The target is the hypervirulence associated protein TUDOR domain-containing protein from leotiomyceta.

Target sequence: MSEIIKDKDGQPIQEGDDVFTPIRGGKHQGEVEKIVTTQEEAKAENVKNPPKVLFTDQHGHGVSHNPETLRHVDK

Starting antibody Fv, with heavy chain (HC) and light chain (LC) each numbered sequentially: VH: QVQLVQSGAEVKKPGASVKVSCKAFGYTFTLGSITWVRQAPGQGLEWVGWILLRRGKTNYAQKFQGRVTMTRDTSISTAYMELSRLRSDDTAVYYCARRYWLGVDGDYKYYWGQGTMVTVSS VL: DIQMTQSPSSVSASVGDRVTIACRASQSIDNYLNWYQQRPGKAPQLLIYAATNLESGVPSRFSGSGSGTDFTLTINSLQPEDFATYYCQQRKESPETFGGGTKLEIK

All structures and binding effects described here are computed predictions, not measurements.

## Variant 1: HC 102

HC Leu102, in CDR-H3, grazes target Glu45 and Asn46. With the starting design as the baseline, is predicted binding increased, decreased or unchanged by leucine 102 to alanine?

Essentially unchanged, so the baseline stays. Alanine's backbone hydrogen-bonds to Asn46, and leucine's extra bulk seems dispensable.

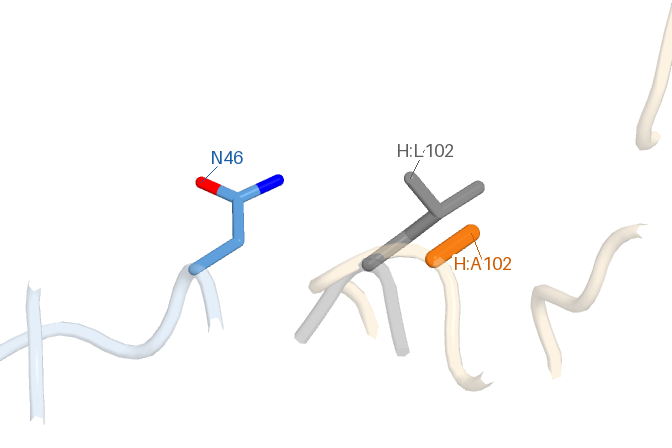
HC leucine 102 to alanine beside target Asn46, with the old side chain gray, the new one orange and the target blue. Each close-up shows one of several predicted models, with close polar atoms joined by dashes; the discussion ignores those that don't recur across predictions.

## Variant 2: LC 30

LC Asp30, in CDR-L1, has no lasting target contact. Is it correct to say that aspartate 30 to serine outperforms the baseline?

Incorrect; predicted binding is on par, and the replacement is set aside. Serine does not engage the target either.

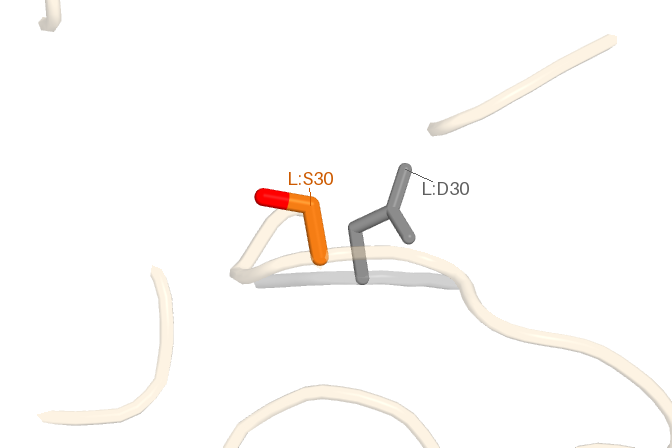
LC aspartate 30 to serine, with no target residue near enough to show.

## Variant 3: HC 31, LC 32 and 91

HC Leu31 rests against target Glu33 and Lys34, while LC Tyr32 and the backbone of LC Arg91 contact target His61. Would HC leucine 31 to arginine, LC tyrosine 32 to threonine and LC arginine 91 to tyrosine together be expected to raise or lower binding?

Lower it, most likely. No reliable bound structure emerges, so the cause remains open.

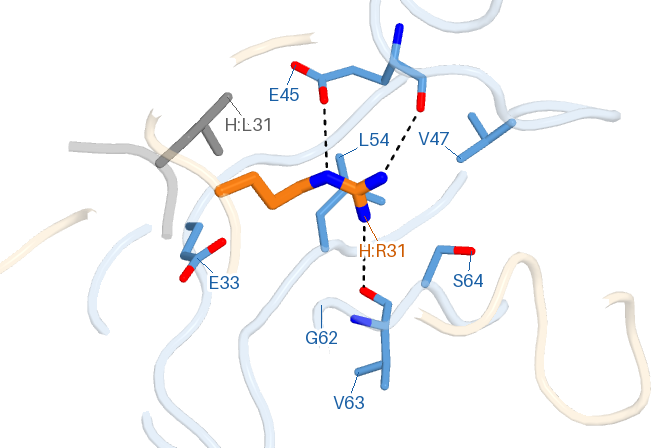
HC leucine 31 to arginine, with target residues including Glu33, Glu45 and Val47.

## Variant 4: HC 50

HC Trp50, in CDR-H2, lies against target Gly60. Any binding benefit from tryptophan 50 to proline?

None; it is a predicted liability, with an uncertain pose. Proline probably sacrifices a broad packing surface and may distort the backbone.

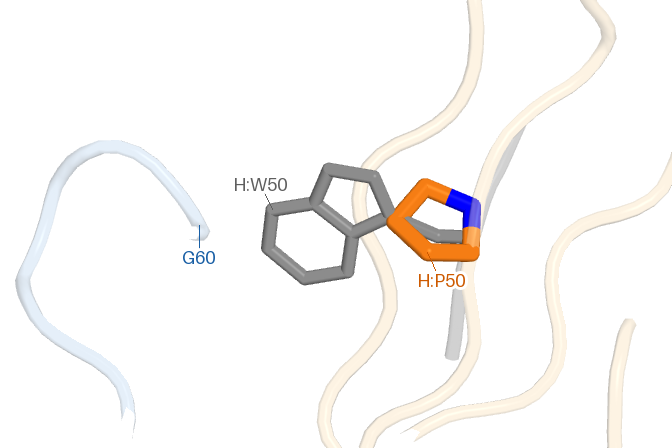
HC tryptophan 50 to proline, laid onto the baseline pose near target Gly60.

## Variant 5: HC 54, 99 and 103

HC Arg54 forms salt bridges with target Glu15 and Glu31, HC Arg99 contacts target Thr56 and Gly62, and HC Gly103 shares a backbone hydrogen bond with target Asn46. How does predicted binding respond to arginine 54 to lysine, arginine 99 to threonine and glycine 103 to aspartate?

It increases, making this the baseline. In a shifted pose, HC Lys54 keeps the Glu15 bridge and bonds to the backbone of target Glu33, while HC Thr99 makes no stable contact. HC Asp103 gains a salt bridge to target Lys52 and hydrogen bonds to target Ser64 and the Lys48 backbone. No single replacement can take the credit.

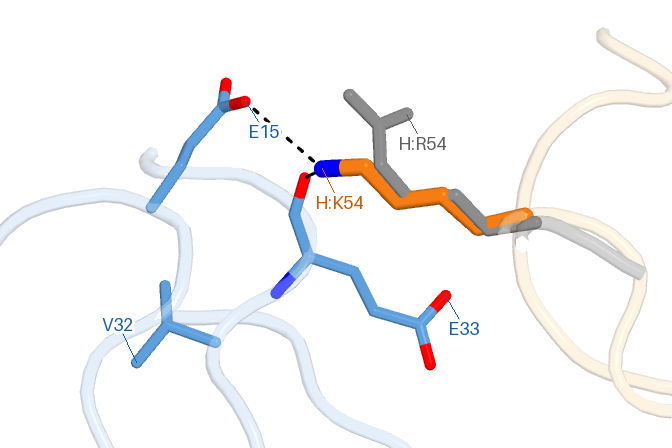
HC arginine 54 to lysine near target Glu15, Val32 and Glu33, with the old binder laid onto the new pose.

## Variant 6: HC 101

HC Trp101 hydrogen-bonds to target Glu45 and nestles among target Val47, Leu54, Phe55, Gly62 and Val63. Does tryptophan 101 to leucine outperform the baseline?

No, it is predicted to underperform. The pose shifts, leucine holds only Gly62, and HC Leu102 loses its backbone bonds to target Gly62 and Ser64. Leucine is probably too small for this largely hydrophobic patch.

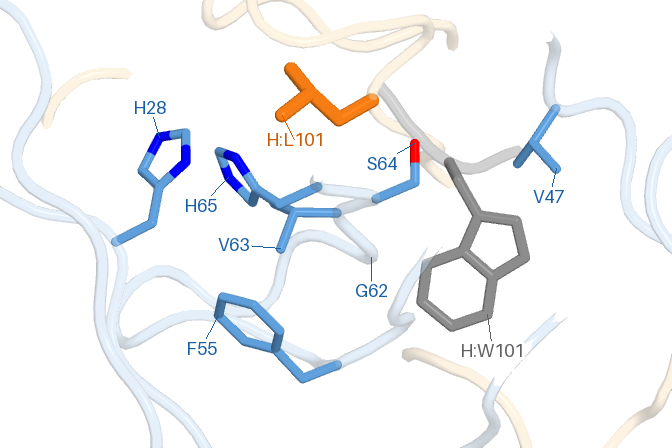
HC tryptophan 101 to leucine, with target residues including Val47, Phe55, Gly62 and Val63.

## Variant 7: HC 28 and LC 91

HC Thr28 brushes target Glu45, and LC Arg91 leans on target His61. Should HC threonine 28 to tyrosine with LC arginine 91 to tyrosine raise or lower predicted binding?

Lower it, most likely. HC Tyr28 reaches target Ala44 and LC Tyr91 holds His61, but HC Asp103 loses target Val47, Lys48 and Lys52. These mixed changes single out neither replacement.

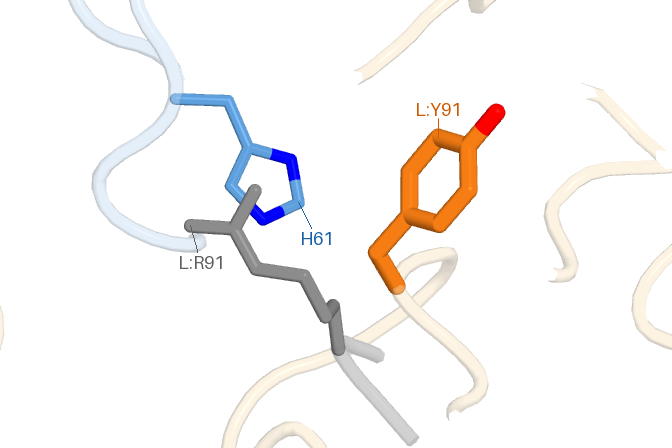
LC arginine 91 to tyrosine beside target His61.

## Variant 8: HC 54 and 103

HC Lys54 engages target Glu15 and Glu33, and HC Asp103 contacts target Val47, Lys48, Lys52 and Ser64. Any benefit from lysine 54 to arginine with aspartate 103 to glycine?

None; the pair is a predicted liability. Arginine keeps Glu33 but not Glu15, and glycine merely skims Ser64. The combined loss of contacts may be responsible in this setting.

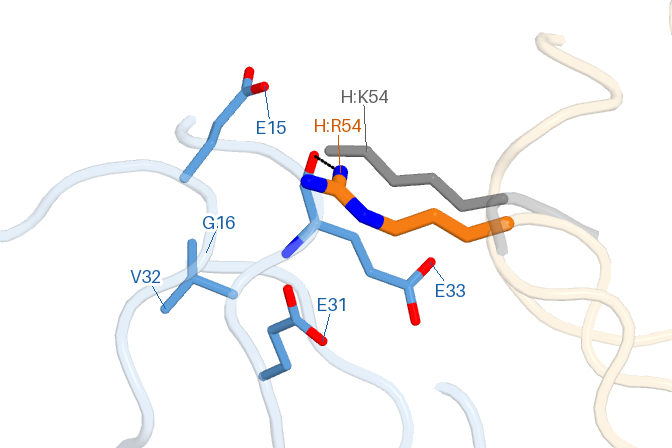
HC lysine 54 to arginine, with target residues including Glu15, Glu31 and Glu33.

## Variant 9: HC 102 and LC 30

HC Leu102 touches target Val63 and pairs its backbone with target Gly62 and Ser64; LC Asp30 grazes target Gly25. Do HC leucine 102 to alanine and LC aspartate 30 to serine leave predicted binding increased, decreased or unchanged?

Increased, and both join the baseline. Alanine keeps the backbone pairing, while serine sits free of the target. HC Tyr108 gains target His28 and His61, and LC Glu93 gains target His59, although HC Asp103 loses its salt bridge. Each replacement is neutral in the starting design, so the gain may depend on their combination or the shifted pose.

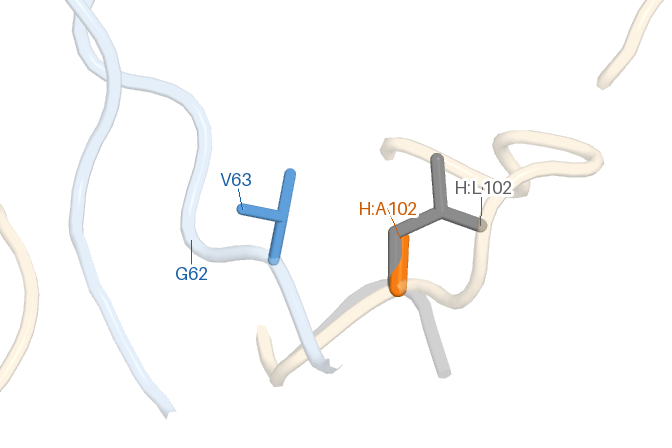
HC leucine 102 to alanine beside target Gly62 and Val63.

## Variant 10: HC 102 and 108, LC 93

HC Ala102 pairs with target Gly62 and Ser64, HC Tyr108 contacts target His28 and His61, and LC Glu93 meets target His59. Is it correct that HC alanine 102 to glutamine, HC tyrosine 108 to leucine and LC glutamate 93 to tyrosine together outperform the baseline?

Incorrect; predicted binding is far worse, with no dependable pose. Losing tyrosine's ring and hydroxyl beside the histidines is one possible cause among several.

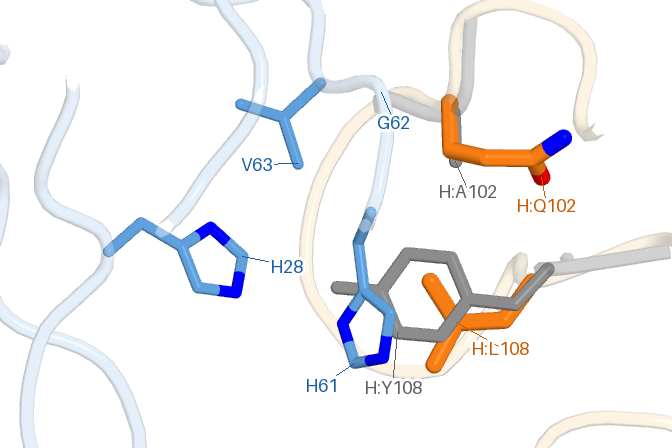
HC alanine 102 to glutamine and tyrosine 108 to leucine, with target His28, His61, Gly62 and Val63.

## Variant 11: HC 102, LC 53 and 93

HC Ala102 and LC Glu93 have those same contacts, while LC Asn53 has no steady partner. Would HC alanine 102 to leucine, LC asparagine 53 to serine and LC glutamate 93 to threonine be expected to raise or lower binding?

Lower it, and sharply. Leucine preserves the backbone pairing and serine stays unengaged, but threonine scarcely reaches target His59, and HC Tyr108 loses its bond to target His28. Looser contact with these histidines may contribute.

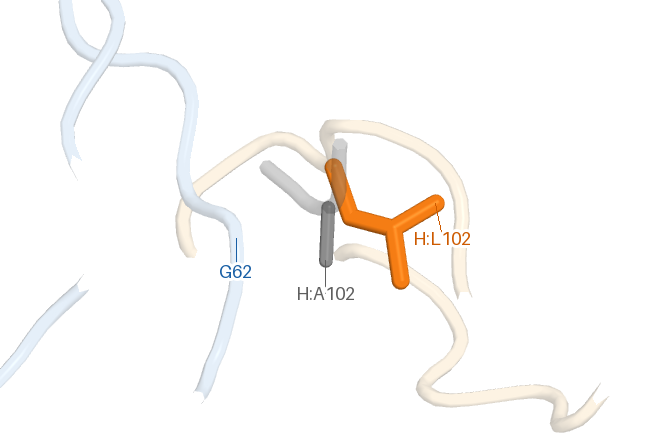
HC alanine 102 to leucine beside target Gly62.

## Variant 12: HC 99

HC Thr99 only brushes target Gly62. Any binding benefit from threonine 99 to aspartate?

Yes, a large predicted benefit, and this becomes the baseline. Aspartate lightly touches target Gly60, His61 and Gly62, and a hydrogen bond to target Glu45 passes from HC Trp101 to HC Thr28. A carboxylate may suit the nearby backbone amides and histidine, but the contacts do not explain so large a gain.

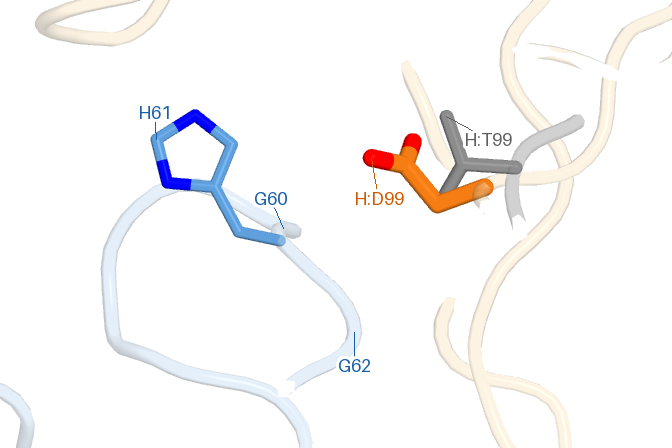
HC threonine 99 to aspartate beside target Gly60, His61 and Gly62.

## Variant 13: HC 103

HC Asp103 now just skims target Ser64. Is predicted binding increased, decreased or unchanged by aspartate 103 to glycine?

Increased, so glycine enters the baseline. It grazes target His28, Ser64 and His65, while HC Thr28 and Leu31 gain contacts with target Glu45. Unlike in variant 8, the aspartate has no salt bridge to lose, so removing it may relieve an unpaired charge.

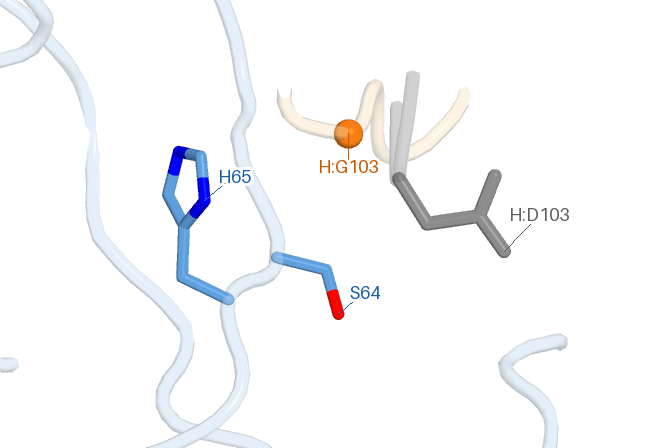
HC aspartate 103 to glycine beside target Ser64 and His65.

## Variant 14: HC 54 and 101

HC Lys54 holds target Glu15 and Glu33, and HC Trp101 covers target Val47, Leu54, Gly62 and Val63. Does lysine 54 to asparagine with tryptophan 101 to alanine outperform the baseline?

No, it is predicted to underperform by far. Asparagine hardly reaches target Glu31 and Glu33, alanine retains only Val63, and HC Ala102 loses its backbone pairing. The resemblance to variant 6 suggests that the missing tryptophan contributes.

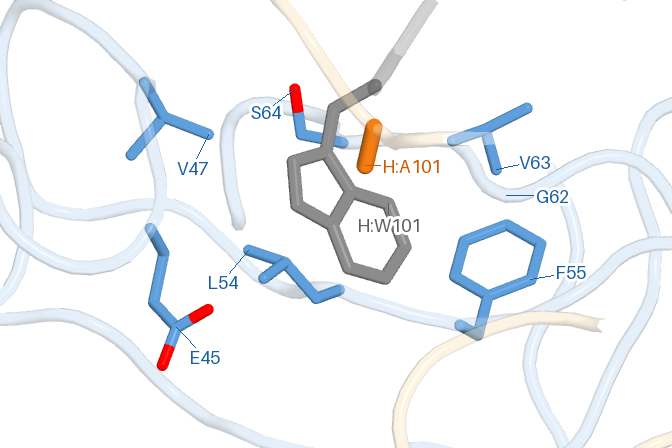
HC tryptophan 101 to alanine, with target residues including Val47, Leu54 and Val63.

## Variant 15: HC 54

HC Lys54 forms a salt bridge with target Glu15 and bonds to the backbone of target Glu33. Would lysine 54 to histidine be expected to raise or lower binding?

Neither; predicted binding is about the same, and lysine stays. Histidine simply rests against Glu33, suggesting that both polar bonds are dispensable.

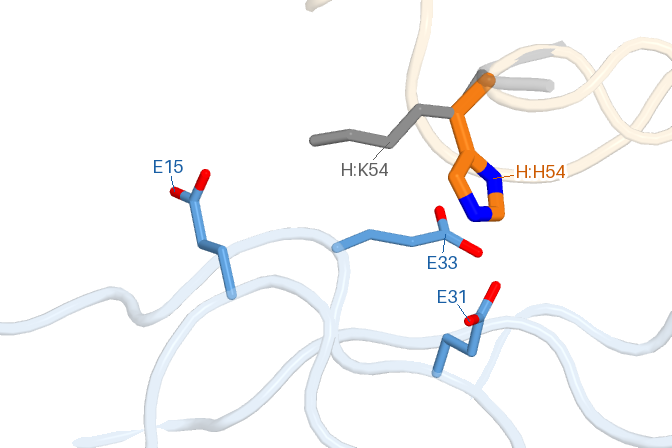
HC lysine 54 to histidine near target Glu15, Glu31 and Glu33.

## Variant 16: HC 101, LC 93 and 96

HC Trp101 covers its hydrophobic patch and bonds to the backbone of target Glu45. LC Glu93 touches target His59, and LC Glu96 bonds to target His61. Any benefit from HC tryptophan 101 to phenylalanine, LC glutamate 93 to serine and LC glutamate 96 to aspartate?

None; they are a large predicted liability. Both LC replacements keep their partners, but phenylalanine misses target Glu45 and Val47, and HC Lys54 loses target Glu33. The smaller ring, lacking tryptophan's NH donor, is a plausible cause, though it is not tested alone.

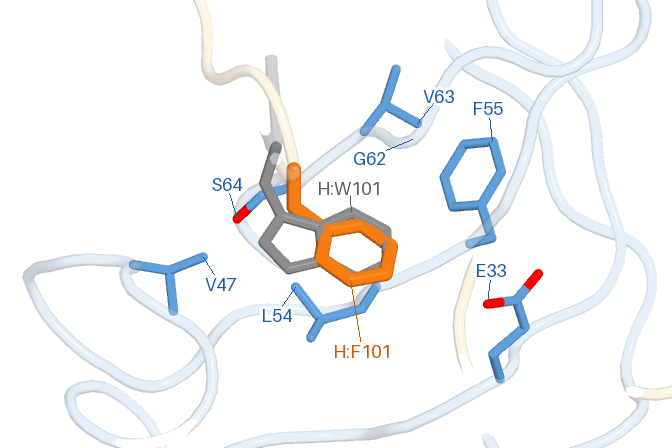
HC tryptophan 101 to phenylalanine, with target residues including Val47, Leu54, Gly62 and Val63.

## What the target wants

Variant 13 is the best overall, with far better predicted binding than the start. It carries HC arginine 54 to lysine, arginine 99 to aspartate and leucine 102 to alanine, plus LC aspartate 30 to serine.

Final sequence: VH: QVQLVQSGAEVKKPGASVKVSCKAFGYTFTLGSITWVRQAPGQGLEWVGWILLKRGKTNYAQKFQGRVTMTRDTSISTAYMELSRLRSDDTAVYYCARDYWAGVDGDYKYYWGQGTMVTVSS VL: DIQMTQSPSSVSASVGDRVTIACRASQSISNYLNWYQQRPGKAPQLLIYAATNLESGVPSRFSGSGSGTDFTLTINSLQPEDFATYYCQQRKESPETFGGGTKLEIK

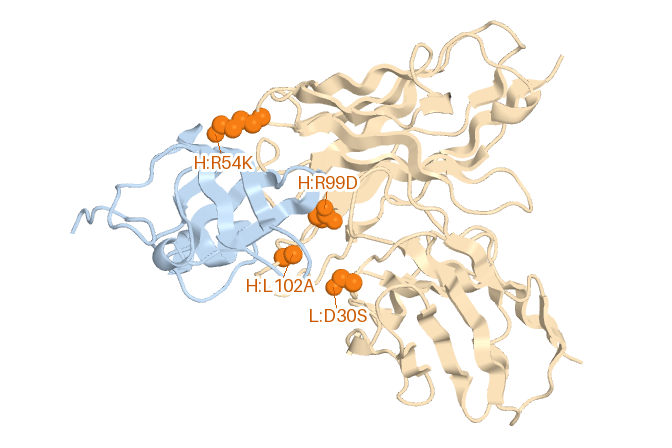
The final complex, with the target pale blue, the binder pale orange and side chains that differ from the start as orange spheres.

The predictions favor an interface centered on CDR-H3 and target residues His59 to Ser64. They prefer tryptophan at HC 101 over the hydrophobic patch, and aspartate at HC 99, which in the final complex bonds to the backbone of target Gly62. Small residues suit the next positions: alanine at HC 102, which pairs through its backbone, and glycine at HC 103 once aspartate there lacks a salt bridge.

Around this core, the predictions favor keeping HC Trp50 against target His59 and Gly60. They also support aromatic HC Tyr108 and acidic LC Glu93 beside the target's histidines, though only through combined replacements. HC 54 accepts lysine or histidine. The changes to avoid are shrinking HC Trp101, placing proline at HC 50 and disturbing the backbone pairing with target Gly62 and Ser64.